Researcher: The target is the flagellar protein FlgN from Bdellovibrionales, possibly just one domain. What is the site like?

Modeller: It is a long, mostly helical surface mixing hydrophobic and charged side chains. All structures and binding effects here are computed, not measured.

Researcher: The target sequence is: MIRLIQFLNEKNHFLEKFFSLNESEITRLQAGGFDQLETFYHQREDLLKIIKYIDNEIHRSHQLHKDVSGQYTEEQKAQIRDMLRTKEAYVKRILEQDLVILGLIDSAKSQIIQELQGVKKARKALGGYKITAA

The starting 72-residue minibinder, with two helices at the interface, is: MRRRRRSEDEEEEEEEEEFEEFEEYLSTDIKLFLKVQKVLRKIMKRRRRGEGGEGEDDEIDEIKDELKDMIA

Here is the predicted structure of the unmutated complex.
Amino acid sequence: MIRLIQFLNEKNHFLEKFFSLNESEITRLQAGGFDQLETFYHQREDLLKIIKYIDNEIHRSHQLHKDVSGQYTEEQKAQIRDMLRTKEAYVKRILEQDLVILGLIDSAKSQIIQELQGVKKARKALGGYKITAA
Amino acid sequence: MRRRRRSEDEEEEEEEEEFEEFEEYLSTDIKLFLKVQKVLRKIMKRRRRGEGGEGEDDEIDEIKDELKDMIA
């Protein structure tokens, strides 16, 4: 198995981990758990560093193969095409998850602001009653 | 005989063009993930400091639109 195909396989492995991380975060955010965003950010950052390293190795392996061997065999081309299709499917699913995550964060901000405004109005009303009761 | 030559040449040319797009596919997805990562970093840091602003909402809306375009 050539090094390019090994790295493509590793990329899909870490994309699966990325999908799983996002799925866990969506579940946590839907349950109202916004206190772990920093942990999620750092876990996501670690995965992106690994994926970026793998992408660099894929690029280097592809350039080396072109310089030394010329063309991929038909079996290698079929494997590469299949792995790229798998990658595209993971990428699409992860981007869909990112949209959901950003939407959940956005909705929580609006709800928090509305609750704070309600508390302010309640405190002013109570203060007014105290003054008039005197 | 000409058909045989042209058919073989056309198949080879099409395969080379297909693999030329290979490098483009490798670099495009990580760029989007990094853009989302930057927005998450800003959200996280502003929440820690107790800041909230219209600029943060604009950034979220901008990246949402970019993601929708890429998914579509």

Each variant builds on the best design so far, the template. What does F19L+Q37Y+E56N do?

Modeller: It is expected to be a much weaker binder, with no reliable pose. In the template, F19 rests on target Y72 and I80, Q37 hydrogen-bonds to target R44 and the Y41 backbone, and E56 pairs with target K109. Any of these could matter.

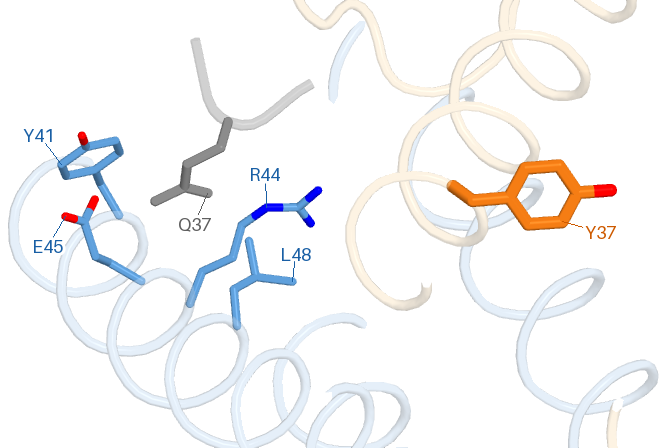
Q37Y overlaid on the earlier pose near target Y41, R44, E45 and L48, with the old side chain gray, the new orange and target residues blue. Here and below, any dashes link polar atoms that lie close in one sampled model; a bond that most other predictions lack is treated as absent in the text.

Researcher: And F22L+M44L+I71L?

Modeller: Predicted binding is about unchanged. The leucines keep most of the old contacts, as suits conservative hydrophobic swaps; L44 adds target L37, while L71 loses target L99.

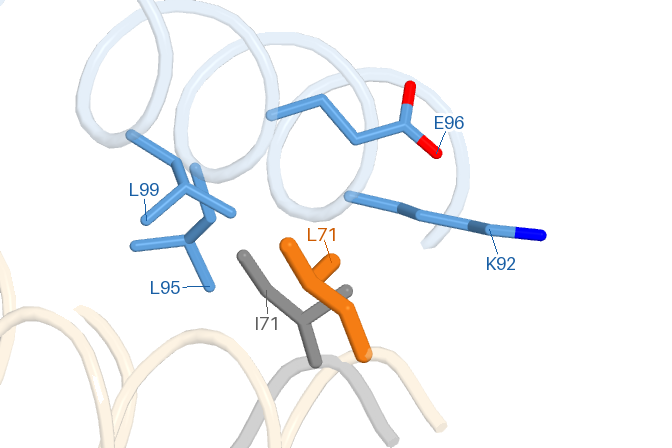
I71L beside target K92, L95, E96 and L99.

Researcher: What about R47A+K64Q+K68R?

Modeller: This is expected to be a stronger binder and becomes the template. Position 47 moves from target L37 to I113. Q64 gives up a salt bridge to target D106 but stays against L99 and L102, and R68 keeps target L99. Neutral glutamine may suit those leucines better than lysine, though no edit is isolated.

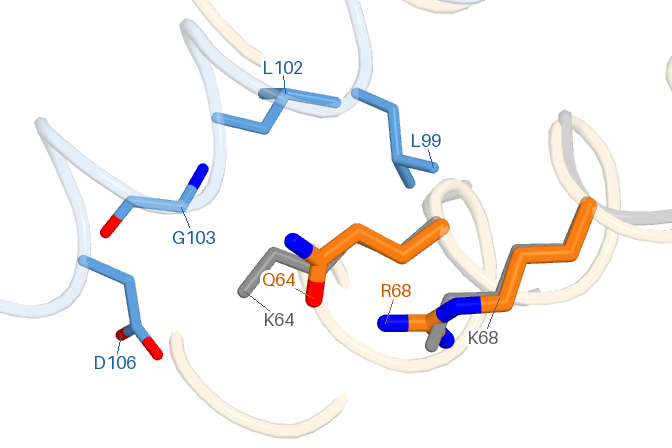
K64Q+K68R near target L99, L102, G103 and D106.

Researcher: E15Q+F22M+L67M?

Modeller: Little change in binding is expected. The methionines preserve contacts with target L84, L95, D98 and L99. Q15 loses both attraction to target K77 and repulsion from E74, which may cancel.

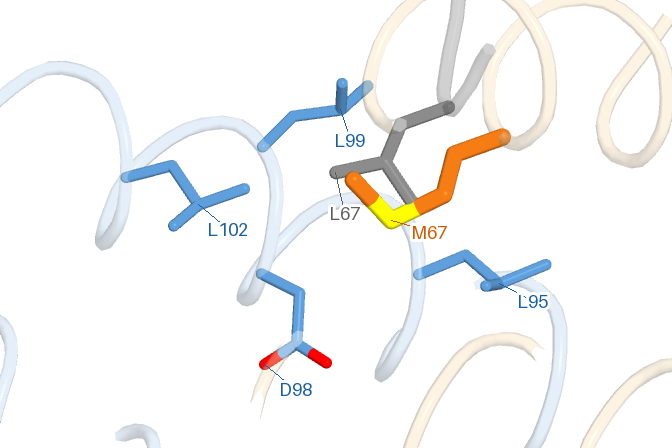
L67M beside target L95, D98, L99 and L102.

Researcher: How does A47Y+E51W+Q64V fare?

Modeller: The prediction is a weaker binder. Y47 shifts from target I113 to I112, W51 only grazes target L116, and V64 keeps the same leucines. The aromatic bulk seems to buy little packing.

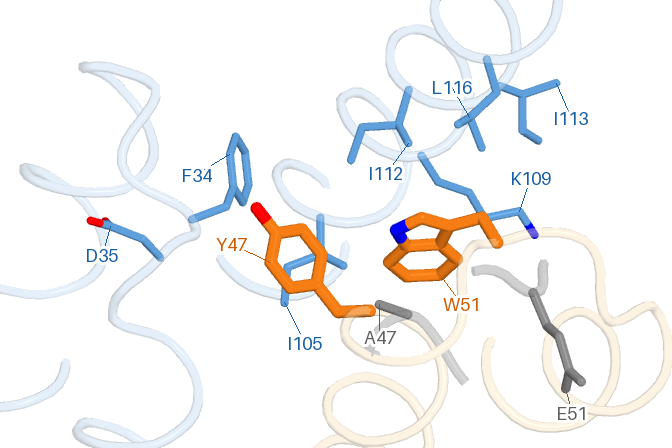
A47Y+E51W near target I112, I113 and L116.

Researcher: V36I+Q64M+R68M?

Modeller: A much weaker binder is expected. I36 retains target D98 but loses R44 and L102, while both methionines stay on target L99. Position 36 may lack room for an extra carbon, or the second helix may miss its polar groups.

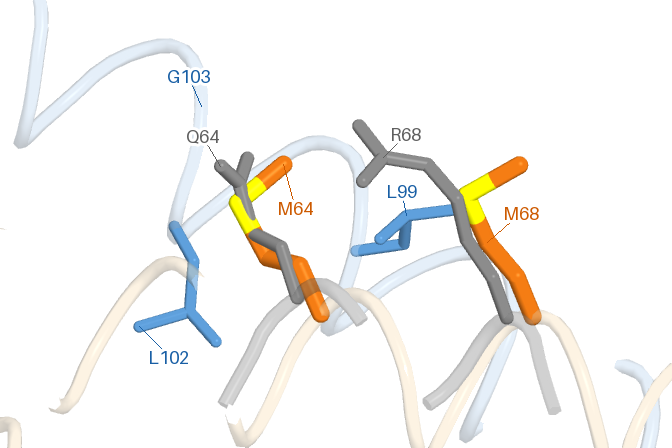
Q64M+R68M beside target L99, L102 and G103.

Researcher: What happens with E16Y+F22I+I71Y?

Modeller: It should be a weaker binder. Y16 finds target Q71, but I22 leaves target L84, and Y71 keeps only K92 of its target partners. The ring may fit poorly where isoleucine met target L95 and L99.

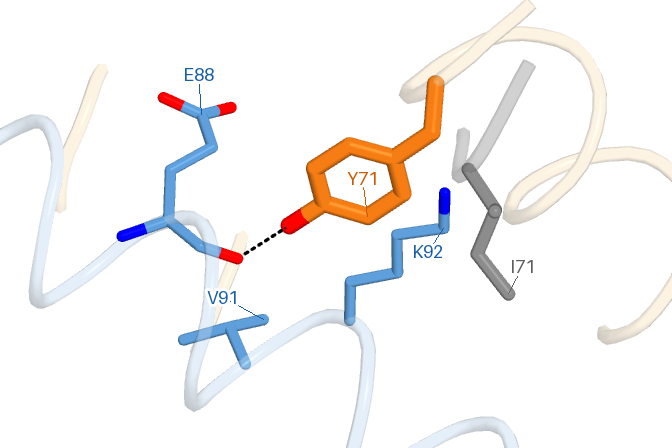
I71Y near target E88, V91 and K92, with the old binder overlaid on the new pose.

Researcher: F22P+S27D+I71K?

Modeller: Predicted binding is far weaker. D27 gains salt bridges to target K11 and K87 but sits near D55, a like charge. K71 trades hydrophobic packing for pairing with target E96. P22 loses target L84 and may distort its helix.

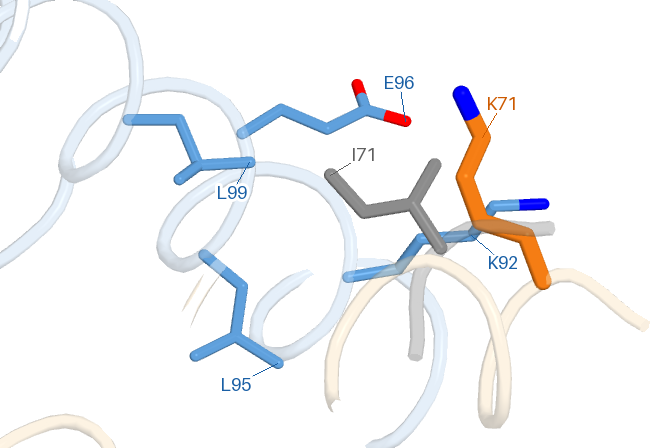
I71K beside target K92, L95, E96 and L99.

Researcher: And L26F+T28I+I71K?

Modeller: This too is expected to be a much weaker binder. F26 adds target L4 and I80, I28 stays marginal, and K71 again pairs with target E96 while losing K92 and L99. The recurring lysine is a suspect, though it never appears alone.

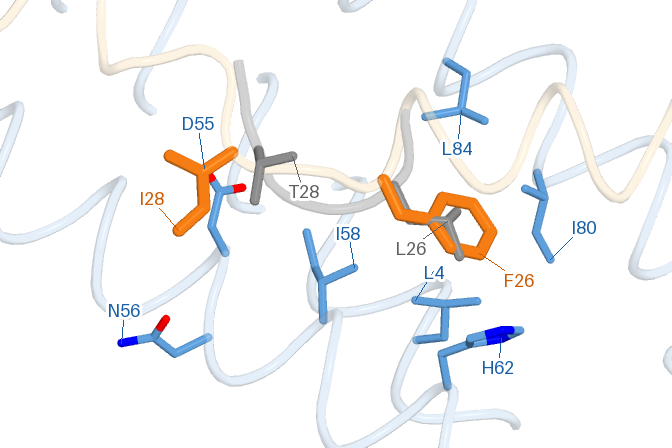
L26F+T28I near target L4, D55, I58, H62, I80 and L84.

Researcher: E16Q+L40V+Q64K?

Modeller: A weaker binder is predicted. Position 16 remains unengaged, and the shorter V40 brushes fewer target residues. The restored K64 lies on target L99 and L102 without regaining the D106 salt bridge, perhaps leaving its charge uncompensated.

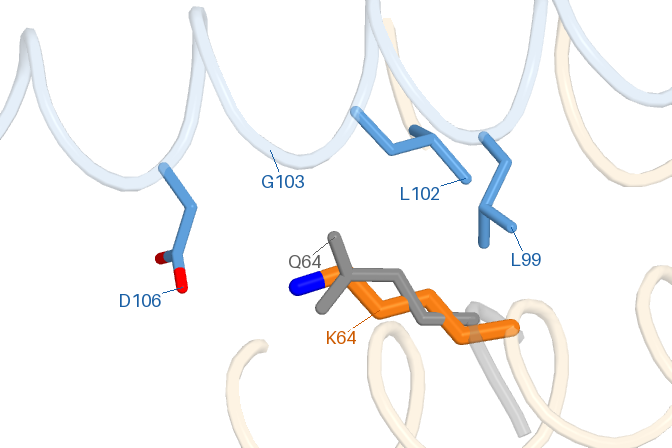
Q64K near target L99, L102, G103 and D106.

Researcher: What of L26V+A47Q+Q64W?

Modeller: It comes out as a much weaker binder in the predictions. V26 loses target I58, H62 and L84 and meets D55 instead, probably being too short for that cluster. Q47 exchanges target I113 for a hydrogen bond to the F34 backbone, and W64 adds only target G103.

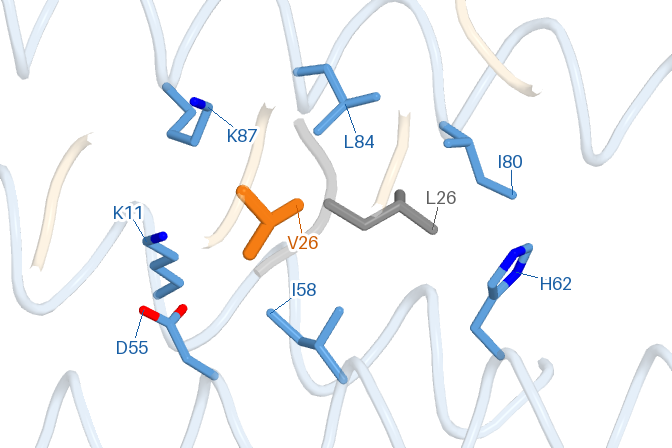
L26V near target D55, I58, H62 and L84.

Researcher: L34F+E51Y+D57G?

Modeller: Expected binding stays about level. F34 adds target K52 to its L48 contact, and Y51 remains peripheral. G57 removes both a salt bridge to target K109 and repulsion from D106, plausibly an even trade.

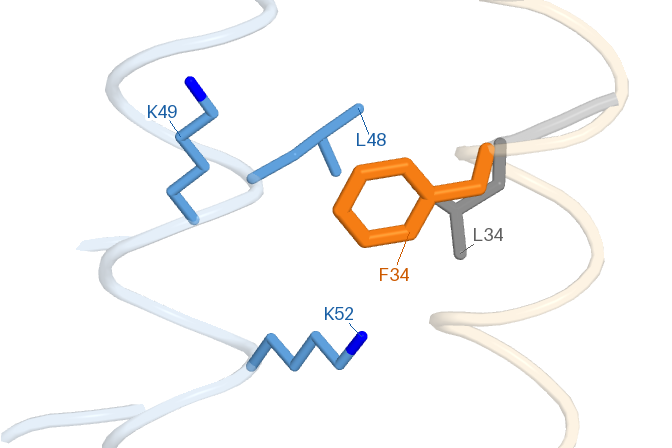
L34F beside target L48, K49 and K52.

Researcher: How about F22V+F33M+V36I?

Modeller: The variant is expected to be a far weaker binder. F33 fills a hydrophobic pocket of target F18, L48, V91, I94 and L95, whereas M33 reaches only L48 and I94. Losing the ring is a likely cause, but I36 also drops target L102 again. V22 keeps target L84.

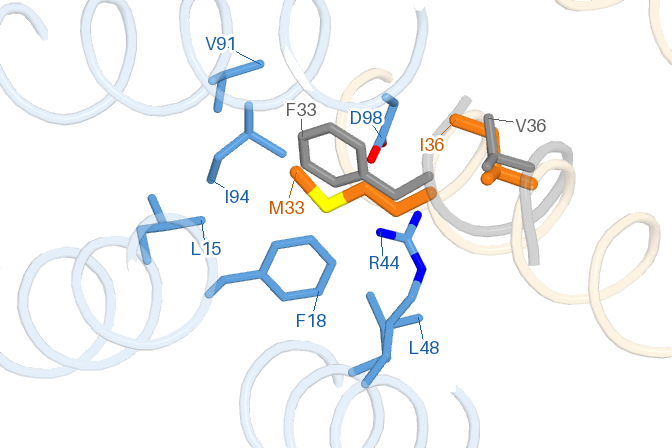
F33M+V36I among target F18, R44, L48, V91, I94 and D98.

Researcher: E16R+L40Y+L67F?

Modeller: Weaker binding is predicted. Y40 turns glancing contacts into broad packing, including target F40, Y41 and I105, and hydrogen-bonds to target D98. F67 loses that aspartate, and R16 has no steady partner. The added contacts don't explain the outcome.

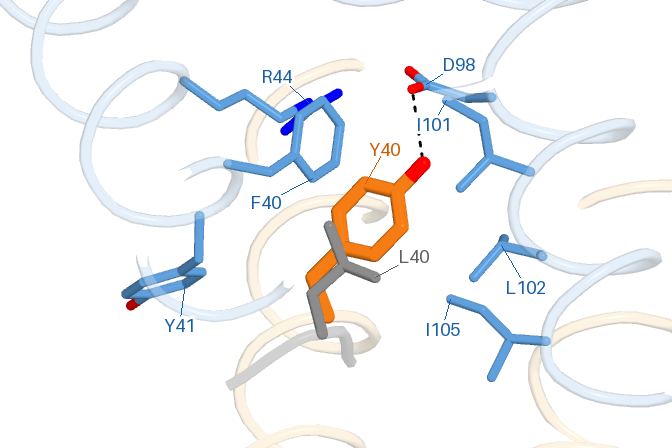
L40Y among target F40, Y41, R44, D98, L102 and I105.

Researcher: And F22E+E51P+E56P?

Modeller: That is expected to be a weaker binder. E22 leaves target L84, and neither proline holds a contact. The glutamates they replace were barely engaged, so any cost of the prolines may lie in backbone shape.

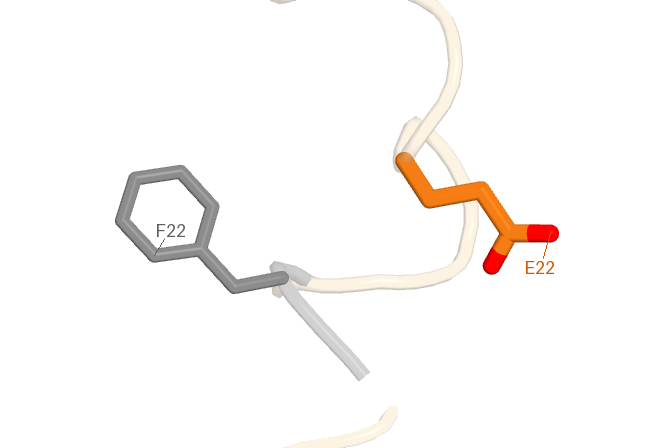
F22E with the old binder overlaid on the new pose and no target residue close enough to draw.

Researcher: E16S+E18P+L32E?

Modeller: It should bind about as well as the template. S16 stays unengaged, P18 loses a salt bridge to target R81, and E32 largely withdraws from target L95. Those contacts appear dispensable.

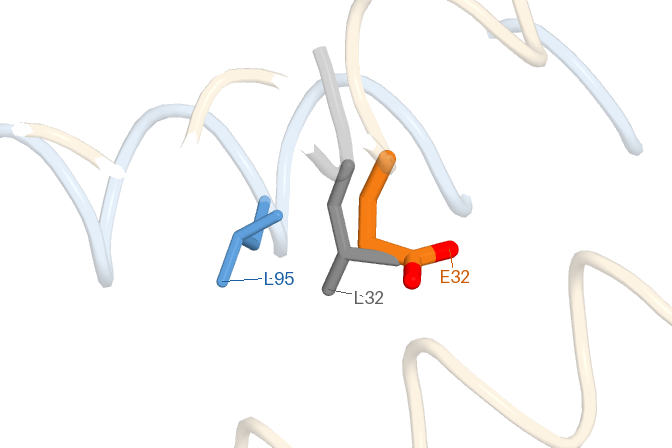
L32E beside target L95.

Researcher: What does R41Q+D57T+Q64L give?

Modeller: A much weaker binder, by prediction. Q41 still lies on target Y41, T57 replaces the salt bridge to target K109 with a hydrogen bond, and L64 keeps target L99 and L102. Such modest changes don't explain it, although every variant replacing Q64 has been predicted weaker.

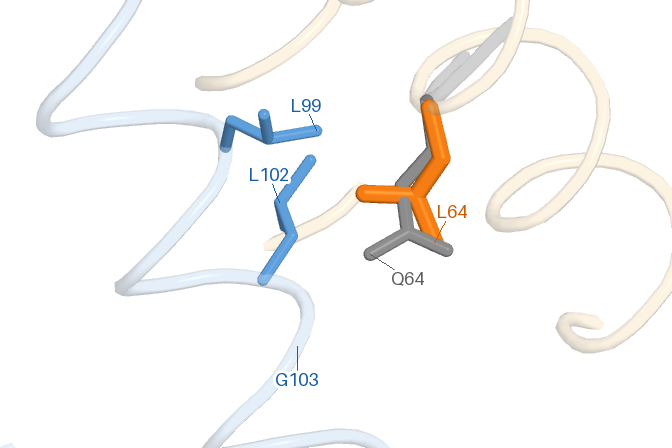
Q64L beside target L99, L102 and G103.

Researcher: L26F+S27P+I71L?

Modeller: No real change in binding is expected. F26 retains only target I58, P27 loses marginal contacts, and L71 still covers target L95. Since F26 is tolerated here, the earlier L26F variant may have suffered from its other edits.

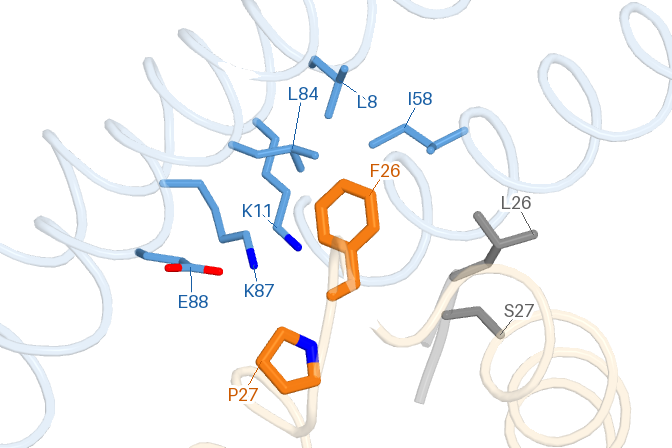
L26F+S27P near target K11, I58, L84 and K87, with the old binder overlaid on the new pose.

Researcher: And F22E+E23I+L67I?

Modeller: It is expected to be a stronger binder, so it becomes the template. I23 stays against target H62 without the old hydrogen bond or K66 salt bridge, and binder E20 now bonds to both. E22 rests on target L84, while I67 keeps target L95 and L99 but leaves D98. Binder E16 gains a salt bridge to target K77. F22E also appeared in a variant predicted weaker, so context seems to matter, and no single edit gets credit.

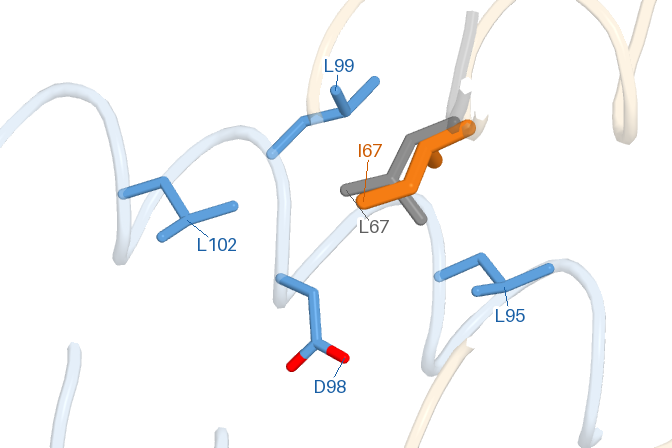
L67I near target L95, D98, L99 and L102.

Researcher: Which design is best overall?

Modeller: That one, carrying F22E+E23I+R47A+K64Q+L67I+K68R. It has a confident modelled interface and is expected to be a much stronger binder than the start.

Its sequence is: MRRRRRSEDEEEEEEEEEFEEEIEYLSTDIKLFLKVQKVLRKIMKRARRGEGGEGEDDEIDEIQDEIRDMIA

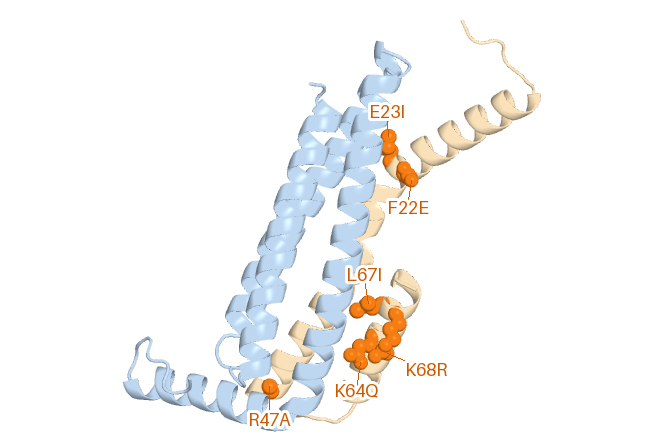
The final complex, with the target pale blue, the binder pale orange and side chains that differ from the start as orange spheres.

Researcher: What does this target want from a binder?

Modeller: With the caveat that edits always came in groups, the predictions favor an aromatic F33 in the pocket around target F18 and I94, a compact V36, and Q37 hydrogen-bonding to target Y41 and R44. Along that helix, they favor hydrophobic F19 and L26 against target I80 and I58, and a small residue at 47. Binder D29 and R48, never edited, supply salt bridges to target K11, K87 and E38.

On the second helix, they favor glutamine at 64, which in the final design hydrogen-bonds to the target L99 backbone, and aliphatic side chains at 67 and 71 against target L95. Binder positions 22 and 32 are more forgiving.

They disfavor shrinking binder residues 26 or 33, isoleucine at 36, hydrophobic replacements at 64, and lysine or tyrosine at 71. Extra bulk or a new salt bridge is no guarantee of stronger predicted binding.